Edits to an antibody against an Actinoplanes PPC domain-containing protein

The target is a PPC domain-containing protein from Actinoplanes: MHLIKVGKGDEVLGTVGEAVAELGITAAAITLIGAVQTATVSVMKKDDAQTDYLRTYDQPLELSGTGEVTDGKVHLHVTLYGEDFVTGGHLHAATVQDFFVHAYVNPLIIP

The starting antibody Fv, with heavy and light chains each numbered sequentially, is: VH: QVQLVQSGAEVKKPGSSVKVSCKASGGSIYNYAVIWVRQAPGQGLEWMGRIFIAIGNANYAQKFQGRVTITADKSTTTAYMELSSLRSEDTAVYYCARESSHYDGYYLEDWGQGTLVTVSS VL: DIQMTQSPSTLSASVGDRVTITCRASQSIFSYLAWYQQKPGKAPKLLIYKASTLESGVPSRFSGSGSGTEFTLTISSLQPDDFATYYCQQGLKYYLTFGQGTKLEIK

Predicted complex (target, then binder):
């Protein structure tokens, strides 16, 4: 298991993706915990699963998430907790301002 | 349908700076990354950096570290690329493009028309 | 950085010919490869992404194949409109890198 630390000023998806590539990890499970100041997530449109609906939040948010590495590409789904709402989806970008995001990467053993 | 429109061609002196704009029409790029790529005359394509307009986070190629600044105006959904300390080698067409960052990898679907920047000695 | 190397640098062919352009990555990029066409004075145009998927509106005479480190772009029956420079691009990492280009000359 590898721990990837995303610190102040860093973008979550890009940082995790770079670290995964440097470690040579091509298949893995990922769990995340932390806090972000900005996040862009997408969900499917309620009446069309083939169309993404993107939203961006700019406020302090608690973050938890799961993801995977498939063919070396990182894919993350997150839940974001705001003061009076909860949201989430497929993560496109998120930045750390205060605190951190930690990604725990567990490479898969494929027979 | 997204269309990217860039600011017009510029002629600059060595040591000066240039700021190129990139604005969407016909759709929104607010929640997407905008990429900057340049092409010197007769040469290939060179990635300079990207910005997520909605969040303002930018990443830069090491080659341009300290000389390039990529910014965005959220209210007008406009990205900017500023290159400082210009040299004759910076003569190029500068392109913006929308990044399609999906499970299928990073690629550039919508391109601006390009902005010729000429640095005359 | 992931280096992308194209061959040939220049390719001459006649209308109706089948042409093949190759692209090699310095490390595995799986299938995260895109191909672009660029005509003089114009912005590049996306032809193919994910190694083999045609972008909407691209003629079916264009096809892509490959995975890992070796990729090909094929034009099955060359048309006069296909005179252009072609670029491959790795899309595994967000800091993109391009091949040096292949200039396709008709005749």
């Amino acid at each position: 298991m590898h721990l990837i630390k995303v610190g102040k000023g860093d973008e979550v998806l890009g940082t995790v993706g770079e670290a995964v590539a440097e470690l040579g990890i091509t298949a893995a499970a990922i769990t995340l915990i932390g806090a972000v100041q900005t996040a862009t997530v997408s969900v499917m449109k309620k009446d069309d699963a083939q169309t993404d609906y993107l939203r961006t939040y700019d406020q302090p948010l608690e973050l938890s998430g799961t993801g995977e590495v498939t063919d070396g590409k990182v894919h993350l789904h997150v839940t974001l907790y705001g003061e009076d709402f909860v949201t989430g989806g497929h993560l496109h970008a998120a930045t750390v301002q205060d605190f951190f995001v930690h990604a725990y990467v567990n490479p898969l053993i494929i027979p | 349908q997204v269309q990217l429109v860039q600011s017009g061609a510029e002629v600059k002196k060595p040591g000066s700076s240039v700021k190129v704009s990139c604005k969407a029409s016909g759709g929104s790029i607010y929640n997407y990354a905008v990429i900057w790529v340049r092409q010197a005359p007769g040469q290939g394509l060179e990635w300079m950096g990207r910005i997520f307009i909605a969040i303002g986070n930018a990443n830069y190629a090491q080659k341009f570290q300290g000389r390039v600044t990529i910014t965005a105006d959220k209210s007008t959904t406009t990205a900017y690329m500023e290159l400082s300390s210009l040299r004759s080698e910076d003569t190029a067409v500068y392109y913006c493009a929308r990044e399609s960052s999906h499970y299928d990898g990073y690629y550039l679907e919508d391109w601006g028309q390009g902005t010729l920047v000429t640095v005359s000695s | 950085d992931i280096q992308m190397t194209q061959s040939p640098s220049t390719l001459s062919a006649s209308v109706g010919d089948r042409v093949t352009i190759t692209c090699r990555a310095s490390q595995s990029i799986f299938s995260y490869l895109a191909w672009y066409q660029q005509k003089p004075g114009k912005a590049p145009k996306l032809l193919i992404y994910k190694a083999s998927t045609l972008e909407s509106g691209v003629p079916s005479r264009f096809s892509g194949s490959g995975s890992g480190t070796e990729f090909t772009l094929t034009i099955s029956s060359l048309q006069p409109d296909d005179f252009a420079t072609y670029y491959c691009q790795q899309g595994l990492k967000y800091y993109l890198t391009f091949g040096q280009g292949t200039k396709l000359e008709i005749k």

All structures and binding effects here are model predictions, and experiments might show something different.

The first mutant is light Tyr95→Lys, in CDR-L3, where the tyrosine rests against Glu18 on a target helix. It is a keeper, predicted to bind better. The lysine forms a salt bridge with Glu18, and a positive charge probably suits that carboxylate better than a ring does. The edit is carried forward.

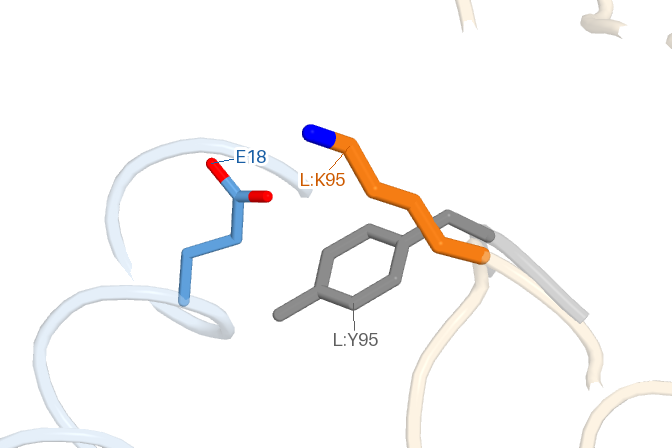
Light Tyr95→Lys beside target Glu18, with the old side chain gray, the new one orange and target residues blue. Dashes in these pictures mark polar contacts in a single prediction; the text counts only contacts that most of the models share.

Heavy Asn31→Asp changes a CDR-H1 residue that packs on target Leu54 and hydrogen-bonds to Thr56. The predicted call is reduced binding. Aspartate keeps both contacts and adds Thr40, so the local contacts do not explain the loss. A negative charge may be unwelcome along a stretch of target that already carries Asp52 and Asp58.

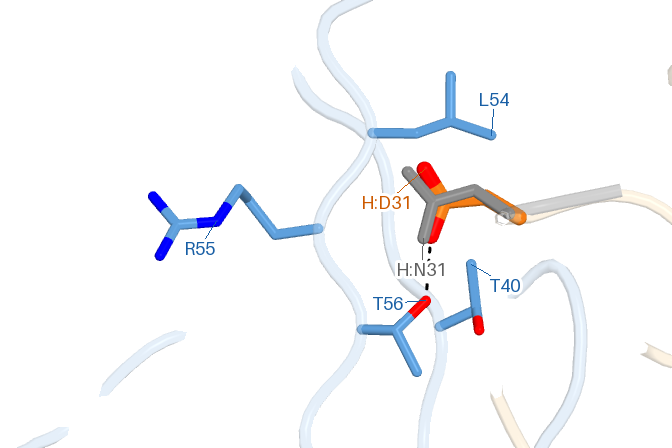
Heavy Asn31→Asp with target Thr40, Leu54, Arg55 and Thr56.

Heavy Ala54→Gly removes a CDR-H2 methyl group that sits against target Thr56. The modelled association deteriorates sharply, and no reliable pose emerges. Lost packing or a looser loop could be responsible, but there is no structure to check this against.

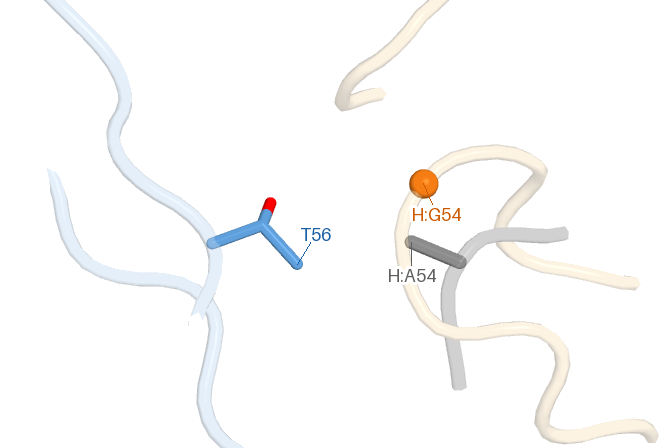
Heavy Ala54→Gly with target Thr56.

Heavy Ala54→Gly + Tyr103→Pro pairs that edit with one in CDR-H3, where the tyrosine lies against target His75. Our model estimates greatly diminished binding and again cannot place the antibody with confidence. The glycine alone does as much in this background, so we learn little about the proline.

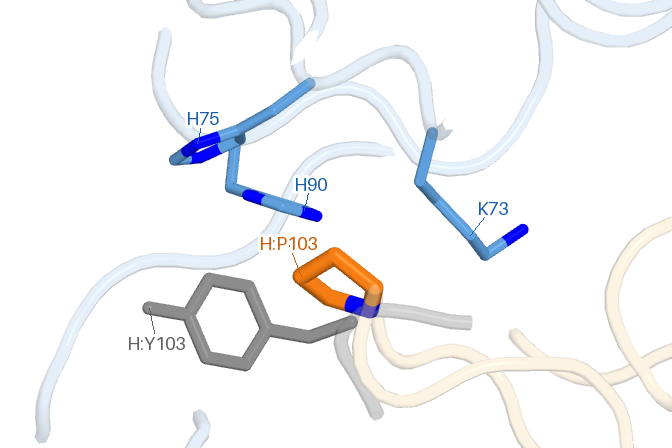
Heavy Tyr103→Pro, laid onto the earlier design's pose, with target Lys73, His75 and His90.

Light Gly91→Asp + Lys93→Tyr alters two CDR-L3 residues that only graze target Lys73 and Ala21, respectively. Think of the pair as roughly neutral for predicted binding. Tyr93 packs on Glu18 and Ala21, while Asp91 makes no salt bridge with Lys73. A few contacts slip elsewhere, perhaps offsetting the new packing, and neither edit is kept.

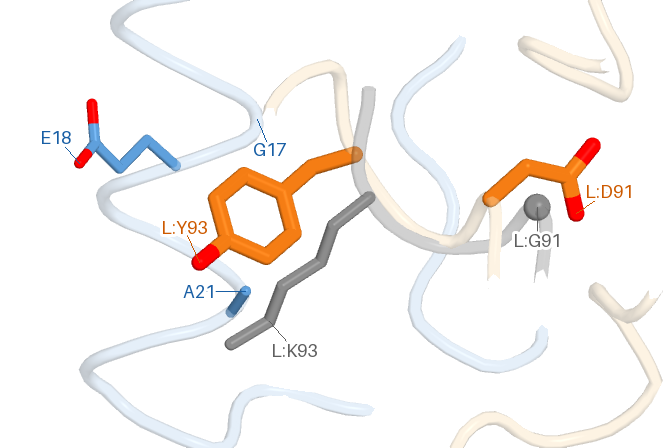
Light Gly91→Asp + Lys93→Tyr with target Gly17, Glu18 and Ala21.

Heavy Asn57→Phe replaces a CDR-H2 residue that hydrogen-bonds to the backbone of target Gly9 and touches Glu11. This mutant is predicted to bind far better and becomes the best design so far. The ring spreads across target Asp10, Glu11 and Thr95, and heavy Tyr103 gains a contact with His90. Despite the acidic neighbors, covering this surface seems to be worth more than the lost hydrogen bond.

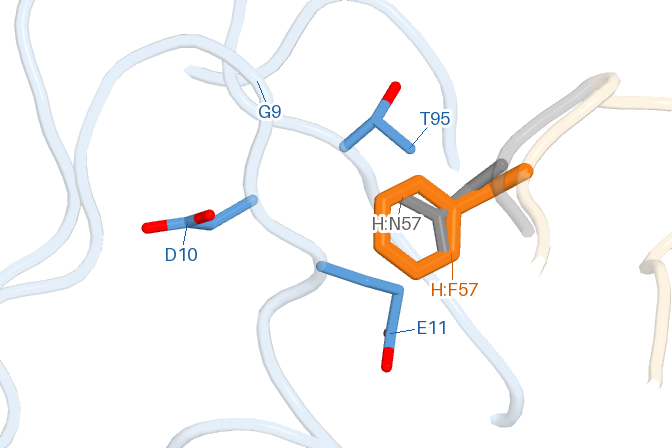
Heavy Asn57→Phe with target Gly9, Asp10, Glu11 and Thr95.

Light Phe30→Asn takes out a CDR-L1 ring that covers Thr26, Asp71 and Gly72 in the target's loops. The prediction is a large reduction in binding. Asparagine touches Asp71 and hydrogen-bonds to its backbone but no longer reaches the other two. One polar contact is probably poor payment for that much packing.

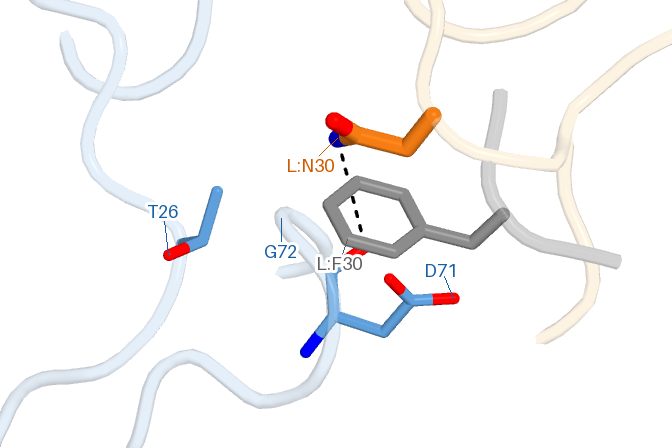
Light Phe30→Asn with target Thr26, Asp71 and Gly72.

Heavy Ile55→Thr edits the CDR-H2 residue that leans on Thr38 in a target strand. The computed association becomes much weaker. Threonine still touches Thr38, so the contacts say little about why. It is smaller and more polar than isoleucine, and likely buries less hydrophobic surface.

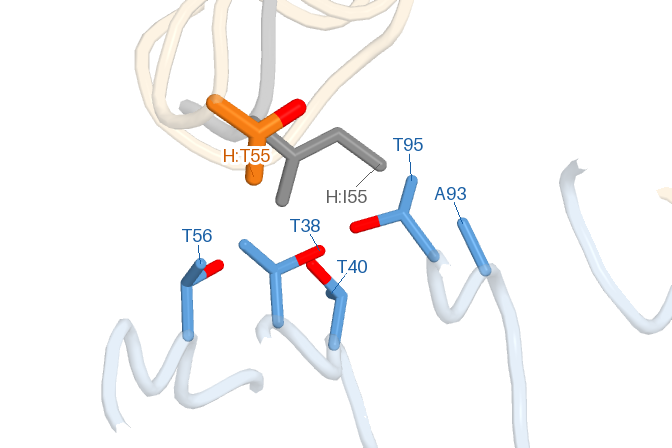
Heavy Ile55→Thr with target Thr38, Thr40, Thr56, Ala93 and Thr95.

Heavy Asn31→Leu + light Phe30→Asn changes both the residue on target Leu54 and Thr56 and the ring over Thr26, Asp71 and Gly72. The model estimates a steep fall in binding, with no trustworthy pose. Leucine cannot make the side-chain hydrogen bond to Thr56, but the light-chain edit is very costly alone, so the leucine's share is unknown.

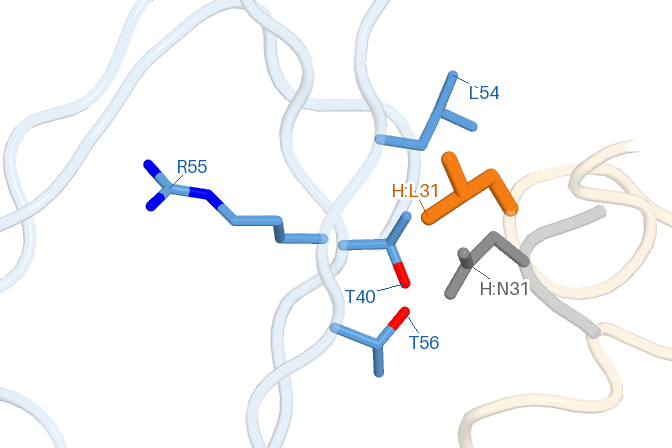
Heavy Asn31→Leu, laid onto the earlier design's pose, with target Thr40, Leu54, Arg55 and Thr56.

Light Glu55→Gln removes a charge from a CDR-L2 residue that has no lasting contact with the target. It comes out as a neutral edit for predicted binding. Glutamine stays clear of the target too, which probably explains the indifference, and we keep the glutamate.

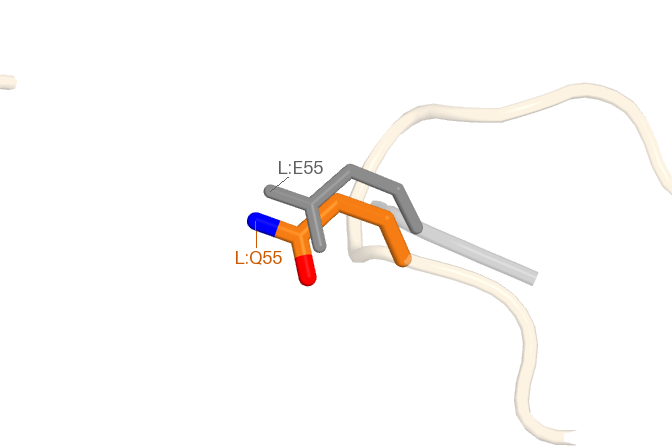
Light Glu55→Gln, with no target residue near enough to draw.

Light Phe30→Leu puts an aliphatic side chain in place of the ring on target Thr26, Asp71 and Gly72. This one is dropped, being predicted to bind far worse. Leucine holds only Thr26, and nearby light Tyr32 shifts its hydrogen bond from the backbone of Thr70 to that of Asp71. Taken with the asparagine, this suggests the site needs the breadth of a ring, and hydrophobicity alone is not enough.

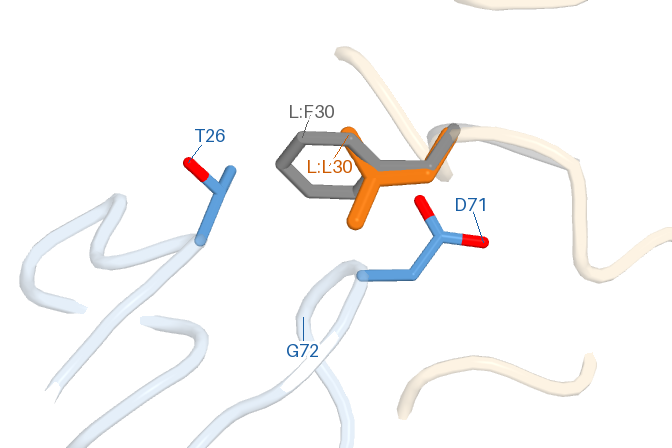
Light Phe30→Leu, with the old binder laid onto the new pose, beside target Thr26, Asp71 and Gly72.

Heavy Ser100→Phe + light Lys93→Arg combines a CDR-H3 position that makes no consistent target contact with the lysine that brushes Ala21. The predicted call is enhanced binding, and both edits join the best design so far. Arg93 packs on Ala21 and forms a salt bridge with Glu18, while light Tyr94 gives up its hydrogen bond to that glutamate. Phe100 remains off the target, though heavy Tyr106 now meets Lys73. The arginine offers the more direct explanation, but the phenylalanine could be shaping its loop, and neither is tested alone.

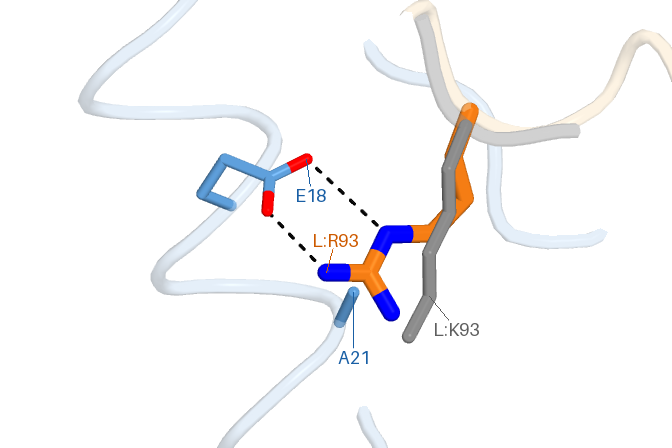
Light Lys93→Arg with target Glu18 and Ala21.

Heavy Ser101→Arg + light Tyr32→Arg replaces two neighbors of target Lys73. The serine hydrogen-bonds to it, while the tyrosine packs on it and Asp71 and bonds to the Thr70 backbone. The modelled association weakens. Arg101 pairs with target Asp52 and touches His92, and Arg32 keeps the tyrosine's contacts and adds a bond to the Asp71 backbone. However, Lys73 loses its hydrogen bonds to both the serine and the backbone of heavy His102. That loss, or added positive charge near a lysine, may outweigh the gains.

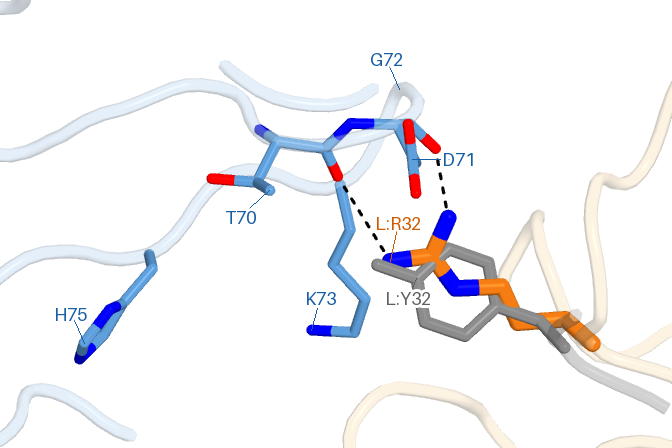
Light Tyr32→Arg with target Thr70, Asp71, Gly72, Lys73 and His75.

Heavy Ala54→Thr enlarges the small side chain against target Thr56. Our model estimates much diminished binding. Threonine keeps that contact and hydrogen-bonds to Thr40, but the salt bridge from heavy framework Lys74 to target Asp58 disappears, as do CDR-H3 contacts with His90 and Lys73. The branched side chain may be nudging the antibody out of position.

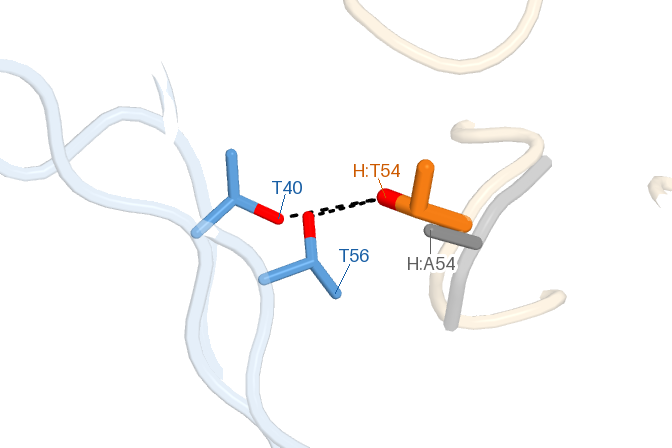
Heavy Ala54→Thr with target Thr40 and Thr56.

Heavy Phe52→Ala + light Phe30→Leu removes two rings, one from target Ala93 and one from Thr26, Asp71 and Gly72. The pair is a major downgrade to predicted binding, and the model settles on no convincing pose. Since Leu30 is already very damaging, we cannot tell how much Phe52 matters.

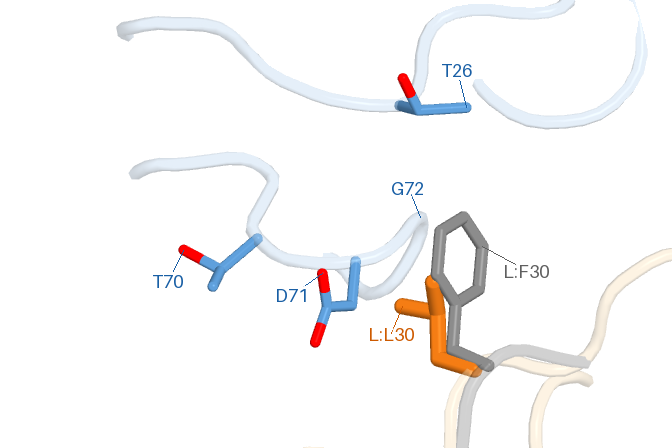
Light Phe30→Leu, laid onto the earlier design's pose, with target Thr26, Thr70, Asp71 and Gly72.

Heavy Gly105→Asn + light Tyr32→Phe changes a CDR-H3 glycine at the fringe of target Lys73 and strips the hydroxyl from the tyrosine bonded to the Thr70 backbone. The mutant is predicted to bind far worse. Phe32 still packs on Asp71 and Lys73 but loses the hydrogen bond. Asn105 hardly reaches Lys73, which trades the backbone of heavy His102 for those of heavy Asp104 and light Gly91. Either the missing hydroxyl or a rearranged CDR-H3 could be to blame.

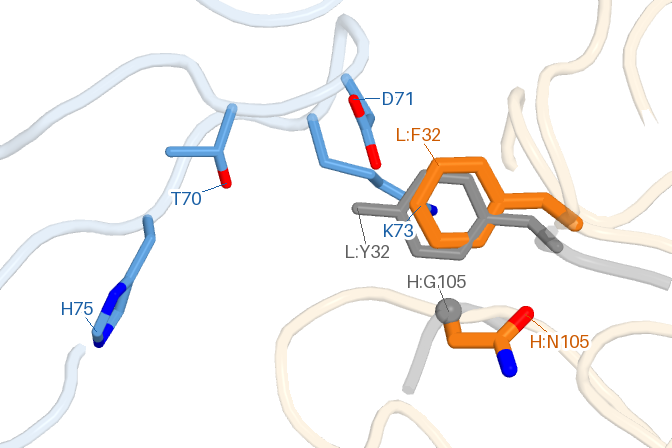
Heavy Gly105→Asn + light Tyr32→Phe with target Thr70, Asp71, Lys73 and His75.

Heavy Ala54→Gly returns, again removing the methyl on target Thr56, now in a design carrying heavy Phe57, heavy Phe100 and light Arg93. The predicted call is essentially no change, and alanine stays. Glycine only skims Thr56, but heavy Tyr30 now packs there. The methyl is apparently dispensable in this background, perhaps because the intervening edits hold the pose that was lost earlier.

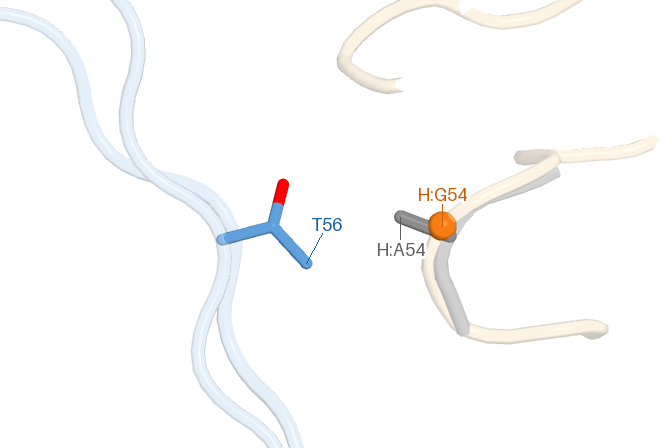
Heavy Ala54→Gly beside target Thr56.

The best design overall carries heavy Asn57→Phe + Ser100→Phe and light Lys93→Arg + Tyr95→Lys. It has a confidently modelled interface and is predicted to bind far better than the starting antibody: VH: QVQLVQSGAEVKKPGSSVKVSCKASGGSIYNYAVIWVRQAPGQGLEWMGRIFIAIGFANYAQKFQGRVTITADKSTTTAYMELSSLRSEDTAVYYCAREFSHYDGYYLEDWGQGTLVTVSS VL: DIQMTQSPSTLSASVGDRVTITCRASQSIFSYLAWYQQKPGKAPKLLIYKASTLESGVPSRFSGSGSGTEFTLTISSLQPDDFATYYCQQGLRYKLTFGQGTKLEIK

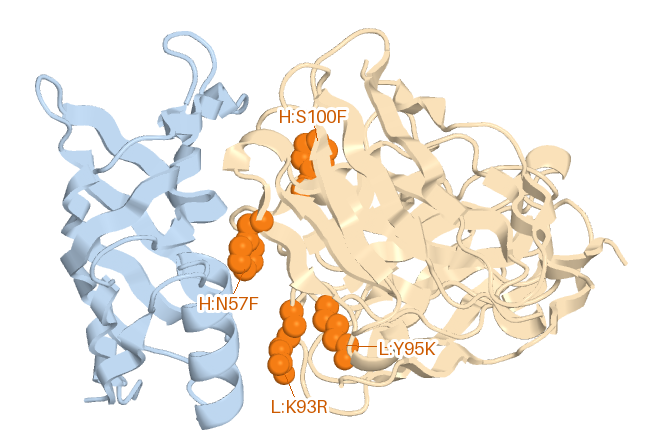
The final complex, with the target pale blue, the antibody pale orange and side chains that differ from the start as orange spheres.

For this target, the predictions favor an aromatic ring at heavy 57, over target Asp10, Glu11 and Thr95, and another at light 30, over Thr26, Asp71 and Gly72. They favor hydrophobic isoleucine at heavy 55 against Thr38, a small residue at heavy 54, with alanine safer than glycine, and neutral asparagine at heavy 31 beside Leu54 and Thr56. Target Glu18 appears to want a positive partner from CDR-L3, supplied first by Lys95 and in the final model by Arg93. Around target Lys73, they favor keeping light Tyr32 with heavy Ser101 and Gly105, although these were only changed in pairs.

The things to avoid are shrinking light 30 or heavy 55, enlarging heavy 54, putting an acid at heavy 31 and disturbing the hydrogen bonds around Lys73. A new polar contact is not expected to help if it costs packing or unsettles the rest of the interface.